Student: The target is a CdiI immunity protein domain-containing protein from Methylocystis echinoides: MATPKNSPDFDMLTAFFCPYAEEIYGSIENMIDAGWEGLVEGEATRARAFIDDLLSGDYTENDLREVWRKSKAAASPFRGAIGSCRAFLTLMRDRCPESRKDP

The starting design is a 91-residue minibinder: MSKKELSKMLRKKVEKVIEEIFKKKGRKFTESDIKVVEKYLDAIADSPIDPEGMQKIMALILEVYKMLDGDLTLEDLRKIRRAINEVLRSK

Backbone model:
């Protein structure tokens, strides 16, 4: 199945996934949080929507790994306890800040 | 804002933050280190808010990590990235 064209906002998020990430961040969760911190609300909203589309579609694990490979990530954090791209995308989506526009 | 103005602002703000990090760790921020950092900052100014620009930001952070022999904390990373974002995303 053809995979969707990568979102620039998703690619900006994955660009922070690099070698040595676990050493700098201390945890997968901290790494994900640091990635989201690099985006402003509109960028984060669009990146989350892209992840929601990936997770709600009929994509296989190989499809999702292809999307990840086509992004700007320099590392694949799908090892160890988080052994699938789907599980990692789920964790990443769930840690997206909800809204920062509450007056 | 022009690329030249953006590079100048990045150099002014971000080098100061990196120098403070080096100083806190008892390390010299040498002229050679400054030149390397400035090369990355100029490259970031070419792609200020897009996926390639974010990769260049992370590349700079990894370079600073190497300069400090791996002595870079999450707080240090956040300070550097916040300084860059303040320049790229503000007036």
């Amino acid at each position: 199945m053809a995979t969707p064209k990568n979102s620039p906002d998703f690619d900006m998020l994955t660009a922070f996934f690099c070698p040595y990430a676990e050493e700098i961040y201390g945890s997968i969760e901290n790494m994900i949080d640091a990635g989201w911190e690099g985006l402003v609300e509109g960028e984060a909203t669009r990146a989350r929507a892209f992840i929601d589309d990936l997770l709600s579609g009929d994509y296989t694990e190989n499809d999702l790994r292809e999307v990840w490979r086509k992004s700007k990530a320099a590392a694949s954090p799908f090892r160890g306890a988080i052994g699938s791209c789907r599980a990692f995308l789920t964790l990443m989506r769930d840690r997206c800040p909800e809204s920062r526009k509450d007056p | 804002m022009s690329k030249k103005e953006l590079s100048k602002m990045l150099r002014k703000k971000v080098e100061k933050v990196i120098e403070e990090i080096f100083k806190k760790k008892g390390r010299k921020f040498t002229e050679s280190d400054i030149k390397v950092v400035e090369k990355y900052l100029d490259a970031i100014a070419d792609s200020p808010i897009d996926p390639e620009g974010m990769q260049k930001i992370m590349a700079l952070i990894l370079e600073v990590y190497k300069m400090l022999d791996g002595d870079l904390t999450l707080e240090d990373l956040r300070k550097i990235r916040r300084a860059i974002n303040e320049v790229l995303r503000s007036k």

How does it sit?

Tutor: All structures and binding effects here are model predictions, so experiments might disagree. The binder uses its third and fourth helices. On helix 3, P51, M54, Q55, I57 and M58 cover a largely nonpolar target patch around M12, A15, F16 and C18, while Y65 hydrogen-bonds to target E23. On helix 4, L77 rests against target I24 and Y25, and R78 and R89 form salt bridges with target E37 and E43.

Student: Is the I49V/M58V variant predicted to bind more strongly?

Tutor: No, it appears to bind more weakly, so the start remains the running best. Loop position 49 only grazes target M12 and E43 either way, and V58 still meets target F16 and C18. Binder E52 even gains a salt bridge to target K72. Smaller side chains may fill the interface less well, but the contacts don't explain the loss.

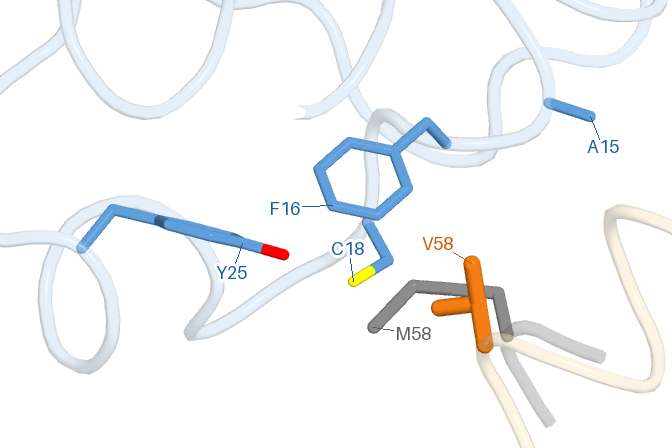
M58V near target A15, F16, C18 and Y25, with the old side chain gray, the new one orange and target residues blue. In every panel, a dashed line is a polar contact in that particular model; a bond that most other predictions lack is treated as absent in the text.

Student: Might D50T/P51A/R81Q be expected to bind more poorly?

Tutor: No, it should bind better, and it becomes the running best. Position 50 still just brushes target M12. A51 gives up target P8 but keeps D11, M12 and K72. Q81 leaves target F16 while preserving the hydrogen bond to the backbone of target A34, so that bond needs no positive charge. Binder E52 now pairs with target K72, and binder M58 reaches target Y25. No single mutation can take the credit.

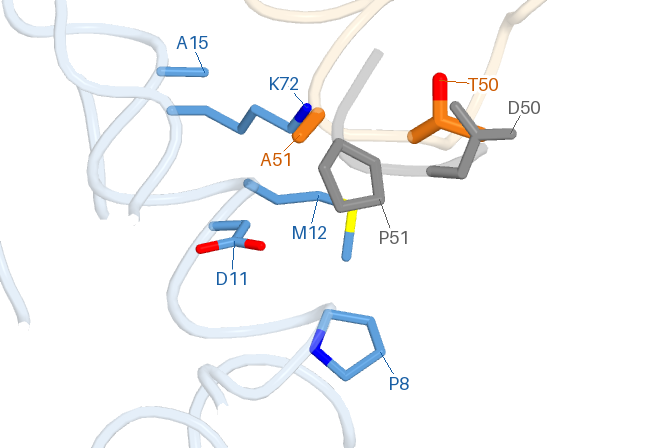
P51A and D50T beside target P8, D11, M12, A15 and K72.

Student: What happens with Q55Y/M58I?

Tutor: Binding probably deteriorates sharply. Q55 lies against target A15 and hydrogen-bonds to the backbone of target K72; tyrosine loses that bond and hardly engages. I58 keeps target F16 and Y25 but drops C18, and binder E52 loses its salt bridge. Perhaps the ring cannot fit where the flexible amide does.

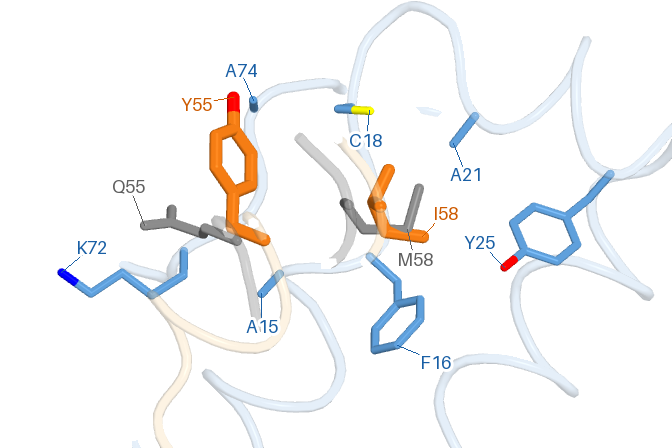
M58I and Q55Y near target A15, F16, C18, Y25 and K72.

Student: Is binding impaired by F22A/L62H?

Tutor: Not at all; it's predicted to be enhanced, giving a new running best. Position 22, in helix 1, makes no lasting target contact. L62 touches target I24, whereas H62 adds target Y20, plausibly because its flat ring suits an aromatic neighbour. Binder M58, I61 and Y65 also gain packing on target A21, I24 and E23, respectively. F22A could still contribute indirectly.

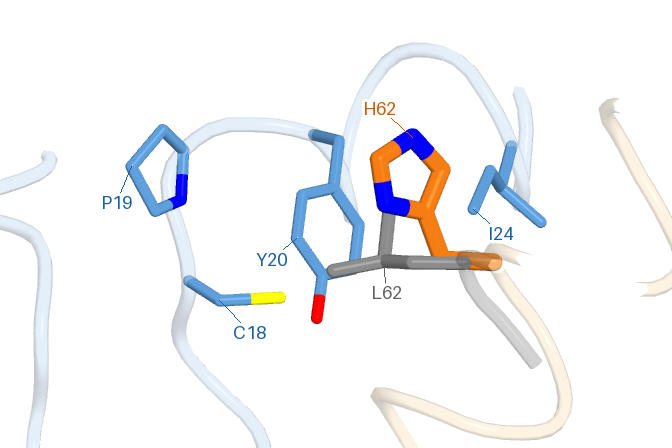
L62H beside target C18, P19, Y20 and I24.

Student: Is K8E/D69N a favourable change?

Tutor: It's predicted to be neutral, and isn't kept. Neither position, in helix 1 and a loop, holds a contact with the target before or after, which may be why changing their charges matters little.

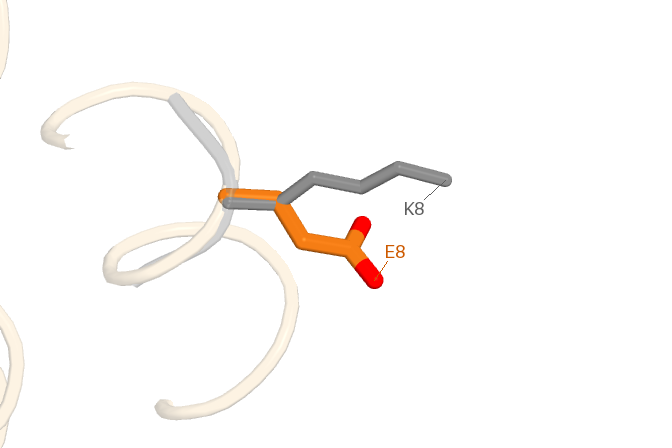
K8E, with no target residue close enough to be drawn.

Student: Is I49W/M54L predicted to bind more strongly?

Tutor: No, it appears to bind far more weakly. W49 only skims target M12 and no longer reaches E43, while L54 meets target M12 and F16 just as methionine does. The bulky ring or branched leucine may fit awkwardly, but such similar contacts leave the large drop unexplained.

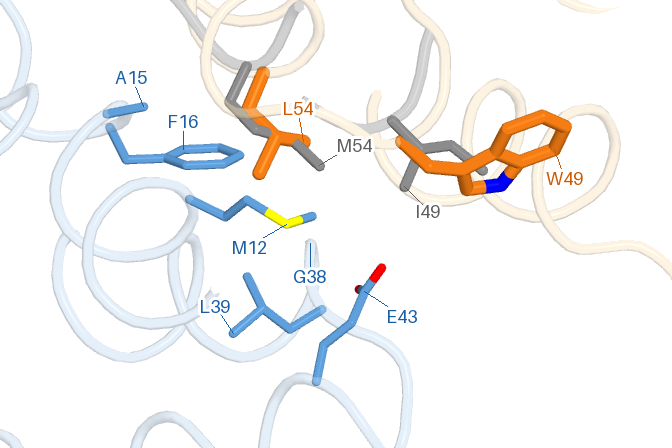
M54L and I49W near target M12, A15, F16, L39 and E43.

Student: Might A59K/R78H be expected to bind more poorly?

Tutor: No, binding should be similar, so the running best stands. Position 59 stays at the fringe of target Y20. R78 by now hardly touches target E37, and H78 hydrogen-bonds to it. Binder Q81 gains a bond to target Y25, but binder R82 loses its packing on E37. These changes may cancel.

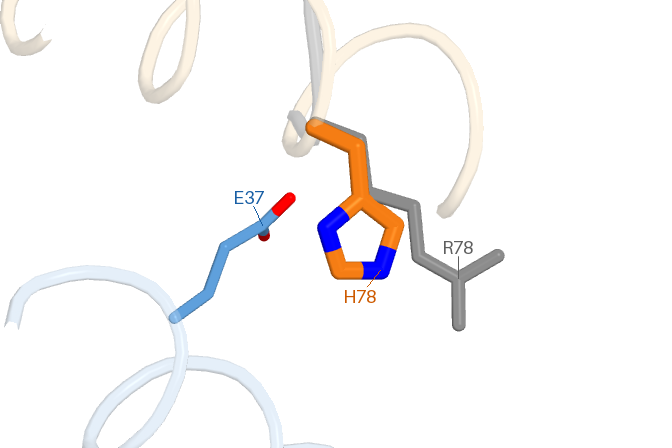
R78H beside target E37.

Student: What happens when the binder carries T50I/Y65W?

Tutor: Binding probably stays level, and neither mutation is kept. Position 50 remains marginal to target M12. W65 packs against target E23 and I24 as tyrosine does, but lacks its hydrogen bond to E23. That suggests the aromatic surface matters more than the hydroxyl.

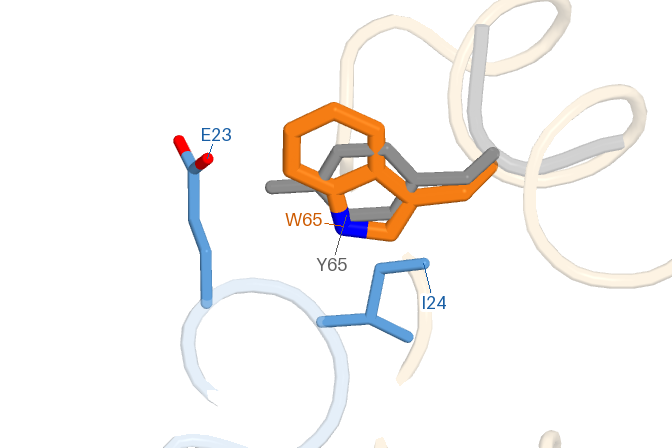
Y65W beside target E23 and I24.

Student: Is binding impaired by A51G/L74Y?

Tutor: Yes, it's predicted to be badly impaired. A51 nestles against target D11, M12 and K72, which glycine only grazes. Y74, on helix 4, keeps leucine's contacts with target Y25 and N30, while binder M58 and I61 lose target A21 and I24. Glycine removes a methyl group and tends to loosen helices, though the larger tyrosine might also disturb the fit.

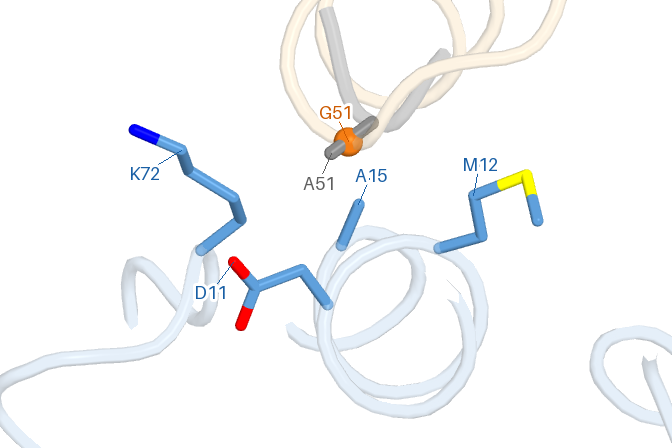
A51G near target D11, M12, A15 and K72.

Student: Would A51M/L77T be favourable?

Tutor: No, the prediction is strongly unfavourable. No reliable bound arrangement emerges, so the new contacts are unknown. Methionine may crowd alanine's spot by target D11, M12 and K72, and small, polar threonine may be a poor substitute for leucine against target I24 and Y25.

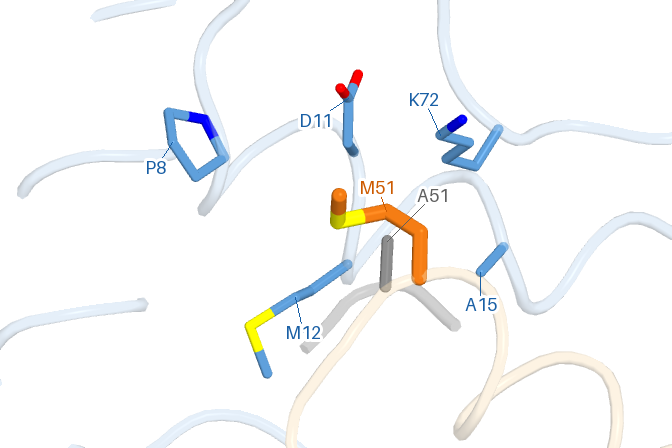
A51M with target P8, D11, M12, A15 and K72.

Student: Is E20K/M58P/Q81R predicted to bind more strongly?

Tutor: No, it appears much weaker. Binder position 20 stays off the interface. M58 spans target F16, C18, A21 and Y25, but proline retains only F16, and lacks the backbone NH needed within a helix. R81 keeps the bond to target A34 and adds packing on F16. Proline is the likeliest cause, though it isn't isolated.

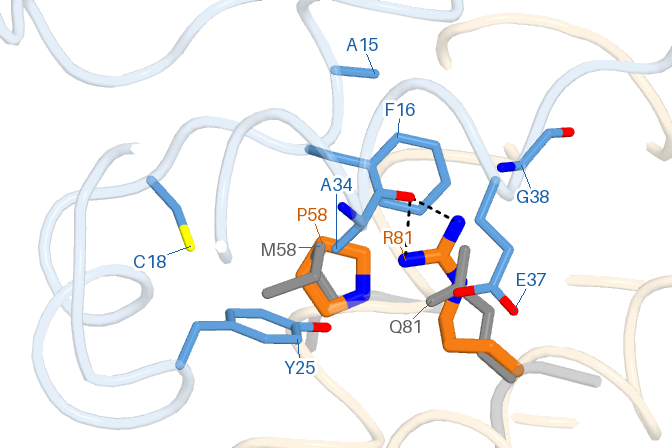
Q81R and M58P near target F16, C18, Y25 and A34.

Student: Might M58W/H62Q/N85I be expected to bind more poorly?

Tutor: Yes, far poorer binding is expected. W58 reaches target I24 but abandons F16. Q62 loses histidine's close fit against target Y20 and I24, and binder I61 and Y65 lose their hold on target I24 and E23, respectively. I85, on helix 4, packs on target G38, which asparagine only brushes, but that seems too little to offset the disruption along helix 3.

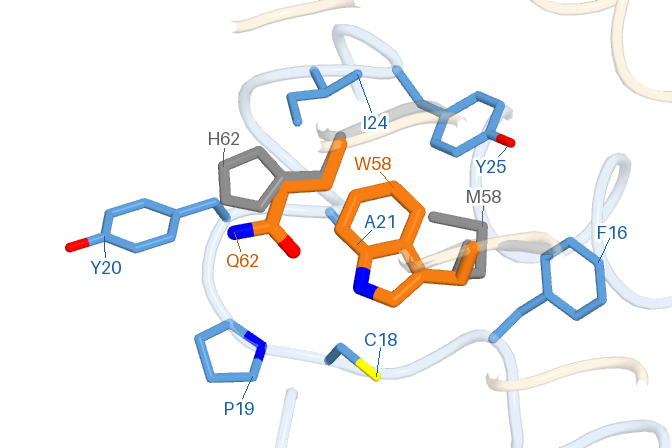
M58W and H62Q near target F16, C18, Y20, A21, I24 and Y25.

Student: What happens with T50V/M58I?

Tutor: Binding probably stays level, so the running best is unchanged. V50 is as peripheral to target M12 as threonine. I58 holds target F16, C18 and A21 but loses Y25, and binder Y65 loses its bond to target E23. Isoleucine seems tolerable here, which points toward Q55Y in the earlier drop, although the surrounding sequence differs.

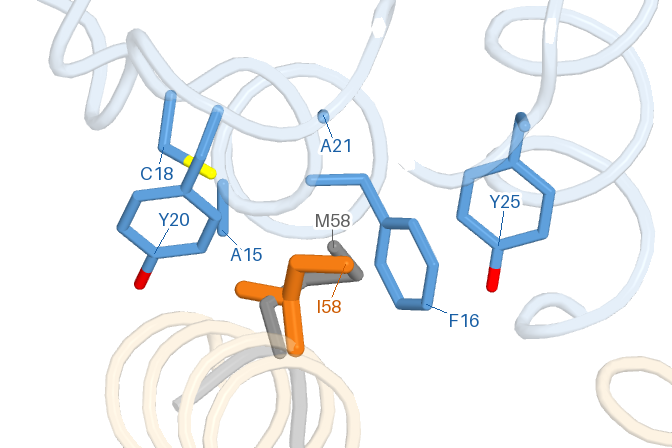
M58I near target F16, C18, A21 and Y25.

Student: Is binding impaired by K28P/E86R?

Tutor: No, it's predicted to improve, and this becomes the running best. Neither loop position 28 nor helix 4 position 86 has a stable target contact, before or after. Binder M58 gains target Y20 and binder Q81 bonds to target Y25, while binder A51 and M54 lose target M12 and F16, respectively. Proline might stiffen the loop, and arginine might complement the acidic target from a distance, but the contacts don't establish either.

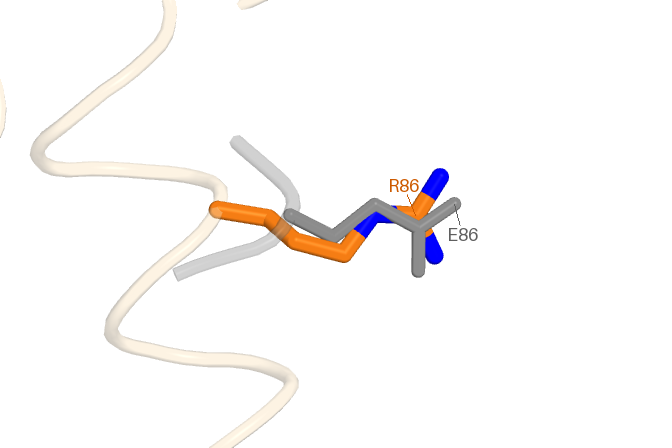
E86R, with no target residue near enough to be shown.

Student: Is M54Q/L77I/R89H a favourable change?

Tutor: No, it's predicted to be very unfavourable. Q54 still meets target M12, though with a polar group, and I77 still meets target I24 and Y25. H89 keeps target V40 but loses arginine's salt bridge to target E43 and hydrogen bond to the backbone of target G38. Histidine is shorter and mostly uncharged, which may explain part of the drop.

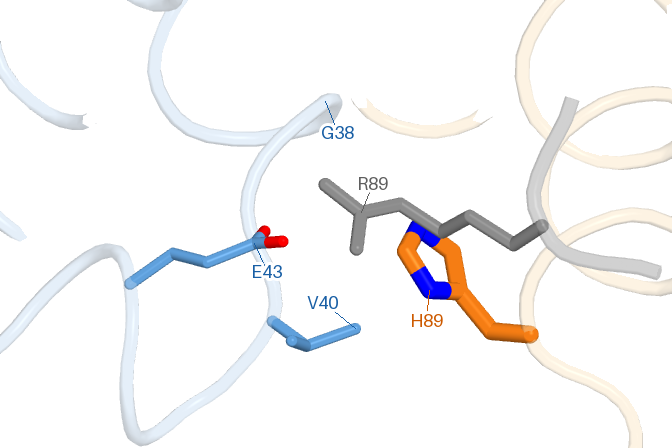
R89H near target G38, V40 and E43, with the old binder laid onto the new pose.

Student: Is L77I/R82Y predicted to bind more strongly?

Tutor: No, it appears far weaker. R82 packs against target E37 and forms a salt bridge with it, whereas tyrosine makes no lasting contact. I77 keeps target I24 and Y25, but binder M58 and Q81 lose target Y20 and F16, respectively. Both L77I variants also remove a salt bridge, so isoleucine's own effect is unresolved.

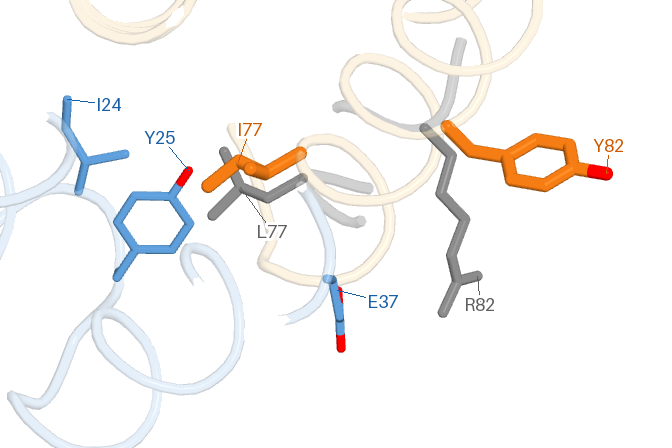
L77I and R82Y near target I24, Y25 and E37.

Student: Which design is best overall?

Tutor: The one carrying F22A/K28P/D50T/P51A/L62H/R81Q/E86R, with a confidently modelled interface and far better predicted binding than the start: MSKKELSKMLRKKVEKVIEEIAKKKGRPFTESDIKVVEKYLDAIADSPITAEGMQKIMALIHEVYKMLDGDLTLEDLRKIQRAINRVLRSK

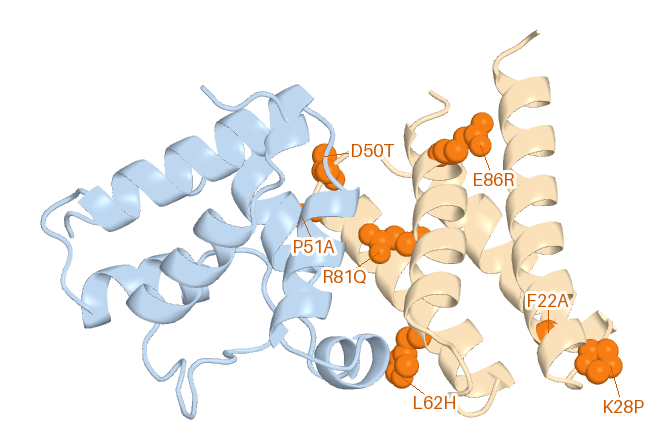
The whole final complex, with the target pale blue, the binder pale orange and side chains that differ from the start as orange spheres.

Student: So what does this target want from a binder?

Tutor: On helix 3, the predictions favour small A51 against target D11 and K72, flexible M54 on target M12, and Q55 by target A15. They favour a medium-sized nonpolar residue at 58, where methionine spans target F16, Y20, A21 and Y25. Binder I61, H62 and an aromatic residue at 65 cover target I24, with the rings extending to target Y20 and E23.

On helix 4, they favour L74 by target N30, L77 on target I24 and Y25, and Q81 hydrogen-bonding to target Y25 and the A34 backbone. Long, positive R82 and R89 pair with target E37 and E43.

Peripheral binder positions such as 50 and 59 appear tolerant. The predictions argue against glycine or methionine at 51, replacing M54 or L77, bulky rings at 49, 55 or 74, proline or tryptophan at 58, and removing either of those arginines. Each warning comes from combined mutations, so the individual blame remains an inference.